Mutating a minibinder against a Pseudomonas methyltransferase

The target, a SAM-dependent methyltransferase from Pseudomonas: MHLTYDQLPVNALDTTAVDAQRSEALFITLSKTLIDSLARFFEGKRVLECYAGRGHLSALLQQQGINIKPTSLQMGHDQTAELGYVTEVEILSVLEAVNKYRDWMDVLLVAWPISDESLYRVLPELPAGCPIVFIGEVTDYTLQPFPFLGGCASDRFFDAVQEQPELTAQLKYPTRRQDTIKVFQYVEPIND

The starting binder, 91 residues long: MARYADENSPDVRRFYDAAGGDDSAEAFKRAFKSLPSSVRVSLGELRARYDYRAFERTDDPFEKALLRHRARAVVVNHPSELTRYLLRRMQ

Here is the predicted structure of the unmutated complex.
Amino acid sequence: MHLTYDQLPVNALDTTAVDAQRSEALFITLSKTLIDSLARFFEGKRVLECYAGRGHLSALLQQQGINIKPTSLQMGHDQTAELGYVTEVEILSVLEAVNKYRDWMDVLLVAWPISDESLYRVLPELPAGCPIVFIGEVTDYTLQPFPFLGGCASDRFFDAVQEQPELTAQLKYPTRRQDTIKVFQYVEPIND
Amino acid sequence: MARYADENSPDVRRFYDAAGGDDSAEAFKRAFKSLPSSVRVSLGELRARYDYRAFERTDDPFEKALLRHRARAVVVNHPSELTRYLLRRMQ
């Protein structure tokens, strides 16, 4: 099923709407509230999306007039190969995409990045001060009896970035799951 | 879930002792990173067992796929023979 903006629930608290999104192999919870807040945040900006999967998030933002370029690494026999792309998605790793588009991009969008070091390794290649809009599971070391290890990125990535709370506050992500939305910025190492 | 967590584990106790009663995410992150790597691996193995039991209990393919994502993160952050073995069992 190809999701359009008009088909989205206002928020993700309706379990029927959440169940319908599962057939599209989506880990992100899509809603009009999310898309509206992202579109406002991205207005006038050039957005590079990495880990775009089949391109659902980019397609919805493009429908709202956002200048966004979705990129993803093709995984041979994964669900993406079977279900097809819903918009034009360029087949690039995050490093390839950032190297190609760093002089064009204003902001990085990642939704459910793969659990590996690839997002960490790309940080020095981003334009200086580039905001990273992150949707996914953020590791939470406060959970008892032991840390919650989210299913996105890596500890090294989360250690190398700092949340920008004032920017995060502009975004709305209604969800019933444990993933969240945050705006991060790379904290460059201090040279002595 | 609690029966698969060992709150009496010396490694779980070391983690909370290193946090010194400060329950903020940053304090817990610093405490976790101050521990020897063998202790950090042990904590990852406890998490892997929790996630694997949840994987076995659910029949929902979406929940299984979600737990695979978490299992990959555990292997990346806490590599061991056990964490890799449990990830393979989820494939």

The target's site is mostly loops. A stretch rich in aromatic and nonpolar residues runs from Tyr141 to Gly151, and Phe27, Trp112, Ser115 and the charged Arg22, Glu137, Asp155 and Asp159 also face the binder. Every structure and effect on binding here comes from computation, not experiment.

Each step mutates the reference, the best design so far. Mutated residues and numbered helices are the binder's; the partners they touch are the target's.

1. Problem: A65L and R72K alter helix 5, where Ala65 touches Phe27 and Arg72 lies against Ser115. Is this variant predicted to bind worse than the reference? Solution: Yes, far worse, so it is dropped. Leu65 still meets Phe27, but Lys72 only grazes Ile114 and Ser115, and the binder's Phe15 and Tyr16 lose packing against the target's Pro147 and Pro145. Even conservative changes may shift the whole binder.

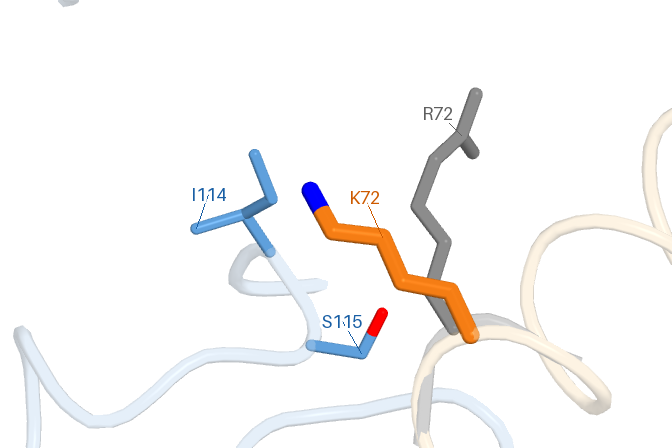
R72K beside the target's Ile114 and Ser115, with the old side chain gray, the new one orange and target residues blue. In every panel, a dashed line is a polar contact in that particular model; the text goes by what most predictions agree on, which may be fewer bonds.

2. Problem: His69 touches Phe27 and Gly151, and its backbone hydrogen-bonds to Ser115. Arg70 pairs with Glu137, rests on Phe148 and hydrogen-bonds to Gln178. H69Y with R70E would impair recognition of the target: true? Solution: True, predicted recognition suffers greatly, and the reference stands. No reliable bound structure emerges. Glu70 would plausibly repel Glu137, though the larger Tyr69 may share the blame.

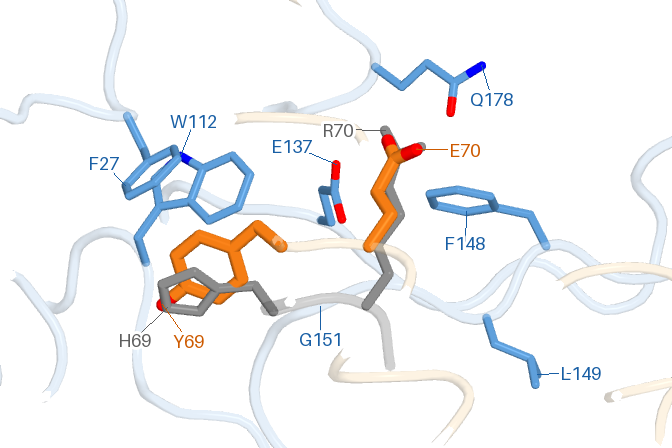
R70E and H69Y among the target's Phe27, Glu137, Phe148 and Gln178.

3. Problem: Lys29 in helix 3 leans on Tyr141, and Ala73 in helix 5 sits against Gly151. What happens to binding with K29I and A73L? Solution: It is predicted to fall sharply, and neither is kept. The binder's placement becomes uncertain. Leucine may crowd the glycine's backbone, while branched isoleucine may fit Tyr141 less well than flexible lysine.

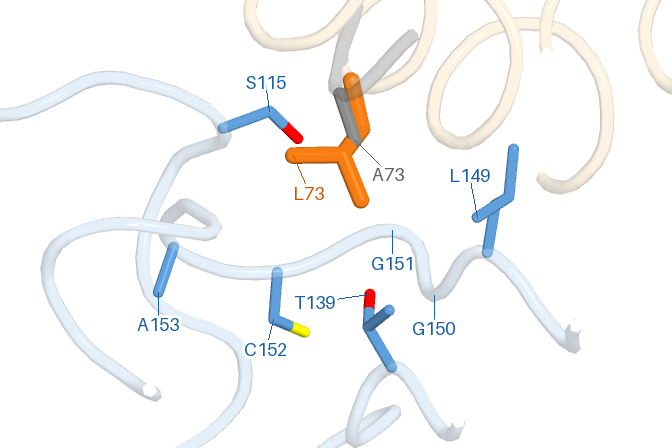
A73L near the target's Leu149, Gly150 and Gly151.

4. Problem: Lys33 forms a salt bridge with Asp159, and Asn77 hydrogen-bonds to both the side chain and backbone of Asp155. With K33R and N77Y, would the binder hold on more firmly? Solution: No, far less firmly by prediction, so the reference stays. The complex cannot be modelled convincingly. Arginine preserves the charge, so suspicion leans toward tyrosine, which cannot copy asparagine's compact hydrogen bonding.

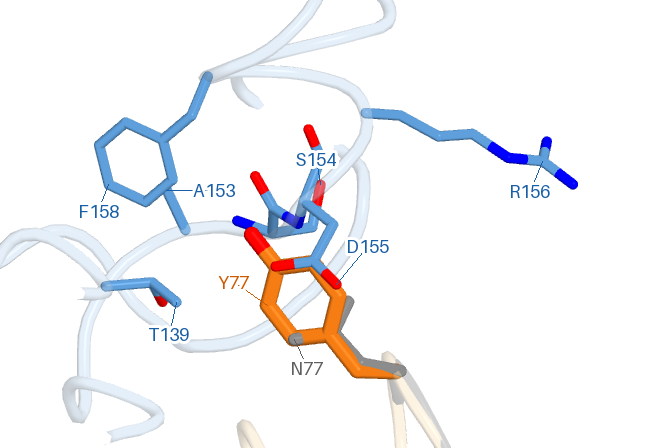
N77Y, overlaid on the reference pose, near the target's Ser154, Asp155 and Phe158.

5. Problem: K33Y replaces the lysine paired with Asp159, and A73S the alanine against Gly151. Is the variant expected to bind worse than the reference? Solution: No, better, and it becomes the reference. Tyr33 rests on Tyr141 and hydrogen-bonds to it and to Asp155. Ser73 bonds to the backbone of Gly150, and the binder's His69 to that of Gly151. Together these may outweigh the lost salt bridge.

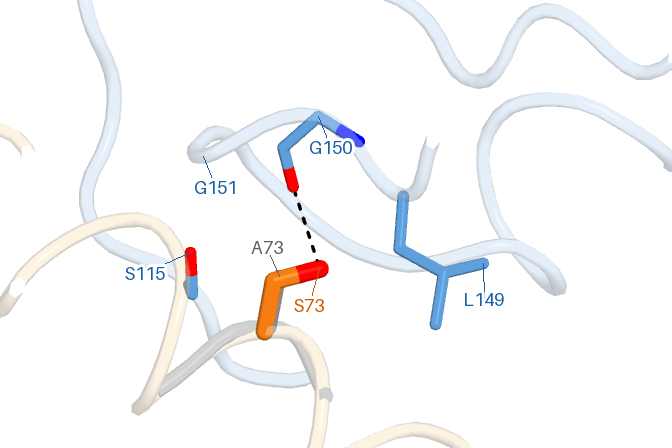
A73S beside the target's Gly150 and Gly151.

6. Problem: Arg47 in helix 4 brushes the Phe146 to Leu149 loop, and Val76 in helix 5 touches Ser115 and Asp116. R47P with V76S would impair recognition: true? Solution: True, the computed loss is large, and both are discarded. Pro47 meets Phe146 and Leu149, and Ser76 bonds to the Ser115 backbone, but the binder's Ala65, His69 and Arg72 each lose a contact. Proline, lacking a backbone NH, may distort helix 4.

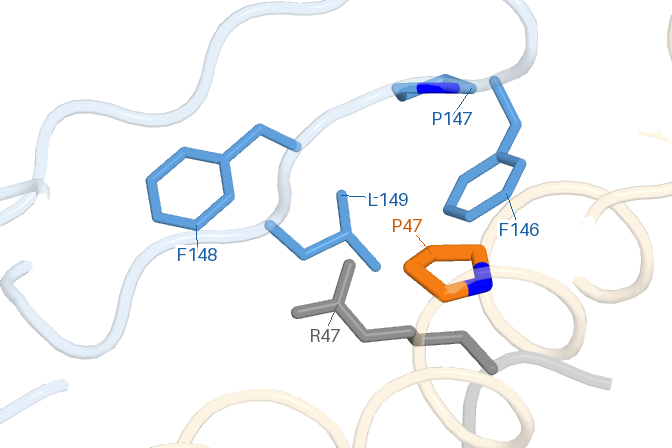
R47P against the target's Phe146, Pro147, Phe148 and Leu149.

7. Problem: Phe32 in helix 3 lies against Tyr141, while Leu46 in helix 4 has no lasting partner. What happens to binding with F32Y and L46D? Solution: It likely stays put in the prediction, and the reference is unchanged. Tyr32 keeps Tyr141 and adds Phe146 and Pro147, Asp46 finds no regular partner, and the binder's Arg72 slips off Ser115. Retaining an aromatic ring probably preserves the fit.

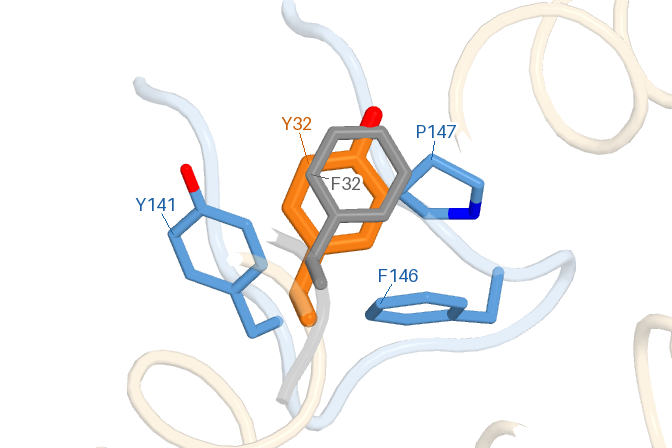
F32Y with the target's Tyr141, Phe146 and Pro147.

8. Problem: In helix 5, Glu63 grazes Arg22, and Arg72 lies along Ile114 and Ser115. Would E63A and R72S give a firmer hold? Solution: No, the predicted hold is far weaker, and neither carries forward. No dependable pose is found. Alanine removes a charge complementary to Arg22, and serine, like lysine in step 1, may cover Ser115 less well than arginine.

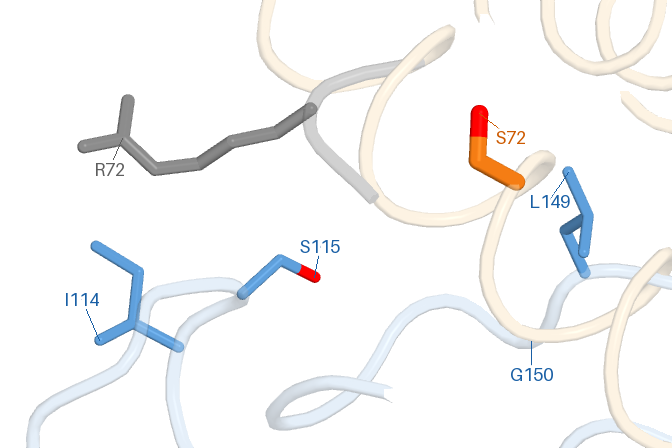
R72S, overlaid on the reference pose, near the target's Ile114 and Ser115.

9. Problem: R47E changes the arginine skimming Phe146 to Leu149, and L66E the helix 5 leucine resting on Trp112. Is modelled binding worse than the reference's? Solution: Yes, much worse, so the pair is rejected. The binder has no convincing position. Both mutations put carboxylates against nonpolar surfaces, which probably cannot compensate for the water these groups must shed.

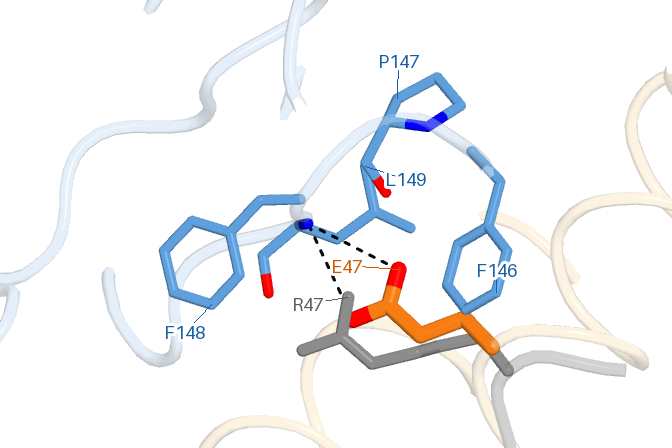
R47E beside the target's Phe146, Phe148 and Leu149.

10. Problem: Tyr50 in helix 4 makes no consistent contact, and Ser73 hydrogen-bonds to the Gly150 backbone. Y50V with S73A would impair recognition: true? Solution: Not true; predicted recognition improves, giving a new reference. Ala73 again touches Gly151, Val50 has no regular partner, and the binder's Tyr33 gains a hydrogen bond to Asp159. The serine's bond seems dispensable, but these contacts do not clearly explain the gain.

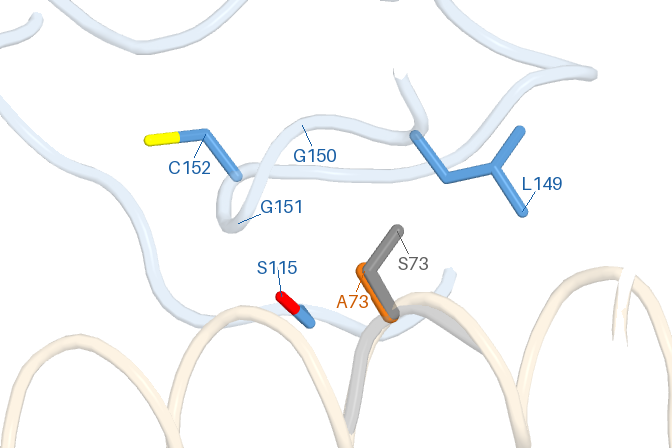
S73A beside the target's Gly150 and Gly151.

11. Problem: Ala5 in helix 1 has no stable partner here, while Phe62 in helix 5 touches Arg22, Phe27 and Arg177. What happens to binding with A5W and F62W? Solution: It is expected to drop steeply, and the reference remains. Trp5 adds no lasting contact; Trp62 keeps those partners and bonds to the Leu26 backbone. However, the binder's Tyr33 trades Tyr141 and Asp159 for Asp155, and its Asn77 loses a bond to Asp155. Added bulk may tilt the binder.

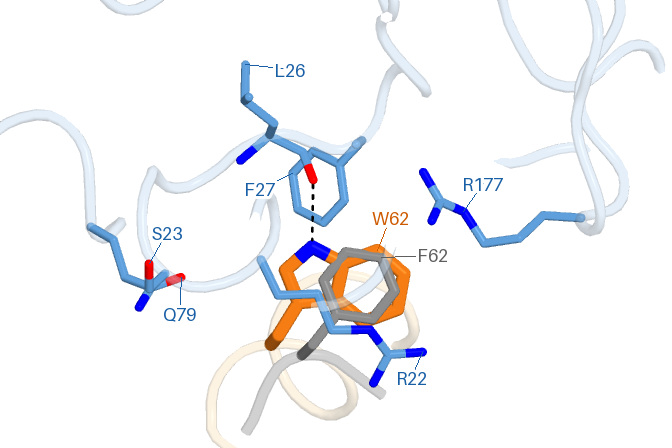
F62W among the target's Arg22, Leu26, Phe27 and Arg177.

12. Problem: Ala65 touches Glu24 and Phe27, and Ala73 touches Gly151. Would A65K and A73R make the binder grip more firmly? Solution: No, less firmly in the model, so both are set aside. Lys65 retains only Phe27. Arg73 forms a salt bridge with Asp155, bonds to Thr139 and the backbones of Leu149 and Cys152, and reaches Phe158, while the binder's Tyr33, Arg47 and Val76 each lose a contact. Accommodating long side chains may cost more than the new bonds return.

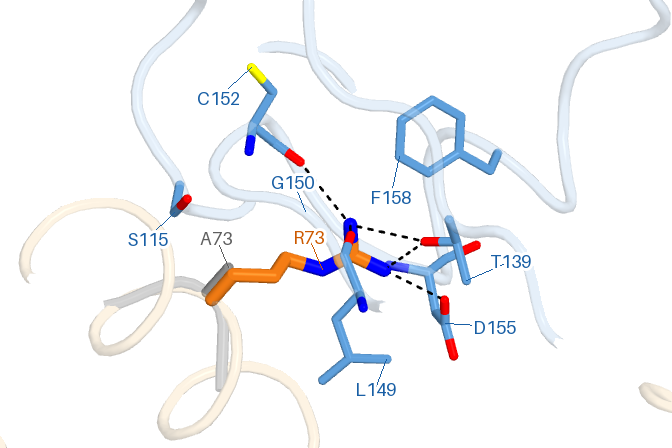
A73R among the target's Thr139, Leu149, Cys152, Asp155 and Phe158.

13. Problem: Tyr16 in helix 2 hydrogen-bonds to Gln144, and Arg70 engages Glu137 and Phe148. Is the Y16F, R70A variant predicted to bind worse than the reference? Solution: Yes, far worse, and it goes no further. Its bound arrangement is unresolved. Phenylalanine lacks tyrosine's hydroxyl, and alanine cannot form a salt bridge. Alongside step 2, this suggests Arg70 matters, though neither step isolates it.

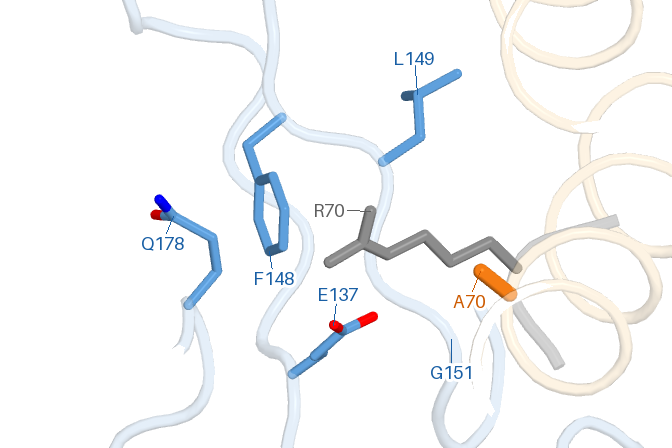
R70A near the target's Glu137, Phe148 and Gln178.

14. Problem: Val50 lacks a regular partner, and Ala73 sits against Gly151. V50P with A73E would impair recognition: true? Solution: True, severely so by computation, and the reference holds. No trustworthy complex is obtained. Proline may disrupt helix 4, and glutamate brings bulk and negative charge close to the target's backbone and Asp155.

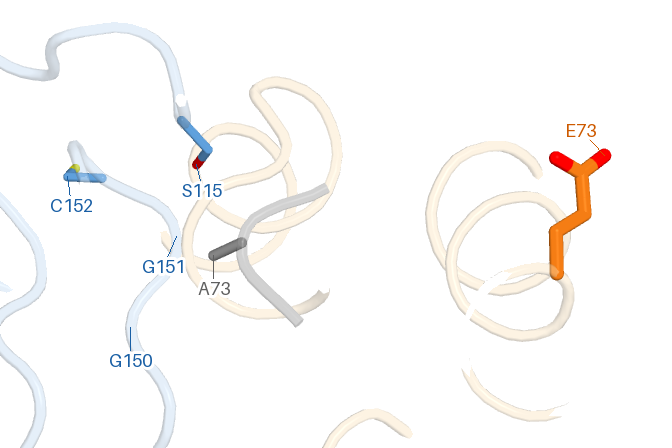
A73E, overlaid on the reference pose, near the target's Ser115, Gly150 and Gly151.

15. Problem: In helix 3, Phe28 touches Tyr141 and Thr142, while Tyr33 rests on Tyr141 and hydrogen-bonds to it and Asp159. What happens to binding with F28M and Y33K? Solution: It likely goes up, according to the prediction, and both are kept. Met28 retains both partners, and Lys33 restores the salt bridge with Asp159. Flexible methionine may settle more easily against the loop, but the credit cannot be divided.

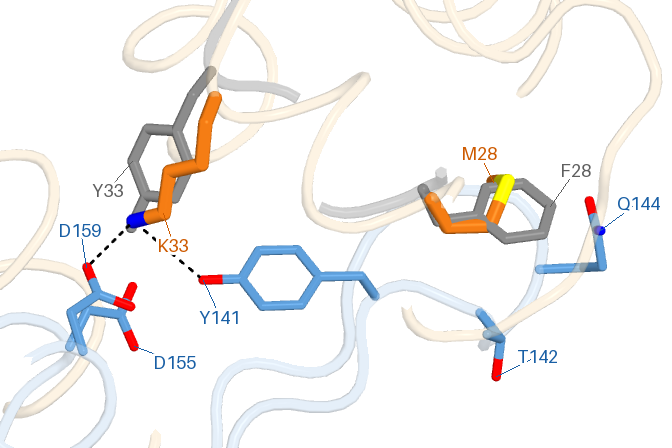
Y33K and F28M with the target's Tyr141, Thr142 and Asp159.

The best design is the one from step 15: MARYADENSPDVRRFYDAAGGDDSAEAMKRAFKSLPSSVRVSLGELRARVDYRAFERTDDPFEKALLRHRARAVVVNHPSELTRYLLRRMQ

Its interface is confidently modelled, and it is predicted to bind far better than the start. Positions 33 and 73 have reverted, leaving only F28M and Y50V; in the final complex, Val50 touches the target's Phe146.

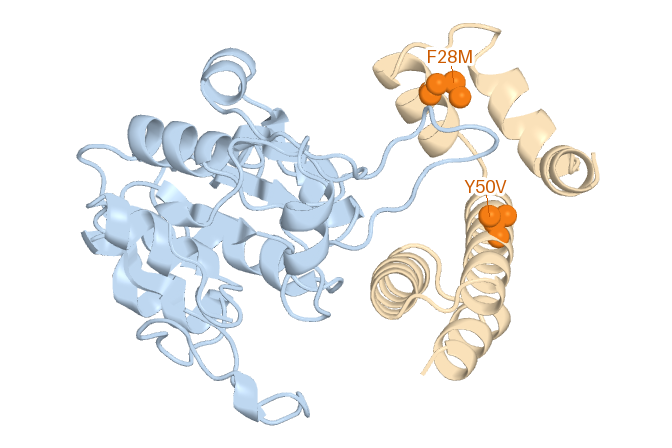
The final complex, with the target pale blue, the binder pale orange and side chains that differ from the start as orange spheres.

What does this target want? The predictions favor nonpolar and aromatic cover for its Tyr141 to Leu149 stretch, supplied by the binder's Phe15, Tyr16, Met28, Phe32 (or tyrosine), Val50 and Val74. On helix 5, they favor Phe62 and a small Ala65 against the target's Phe27, Leu66 against Trp112, His69 and Arg72 beside Ser115, and alanine or serine at 73 by the glycines. Polar partners complete the fit: the binder's Arg70 for Glu137, Asn77 for Asp155, Lys29 and Lys33 for Asp159, and Asp60 and Glu63 for Arg22.

The predictions disfavor bulk at binder positions 62, 65, 73 and 77, proline in helix 4, and glutamate facing nonpolar or acidic patches. Because the mutations come in pairs, each of these preferences is an inference.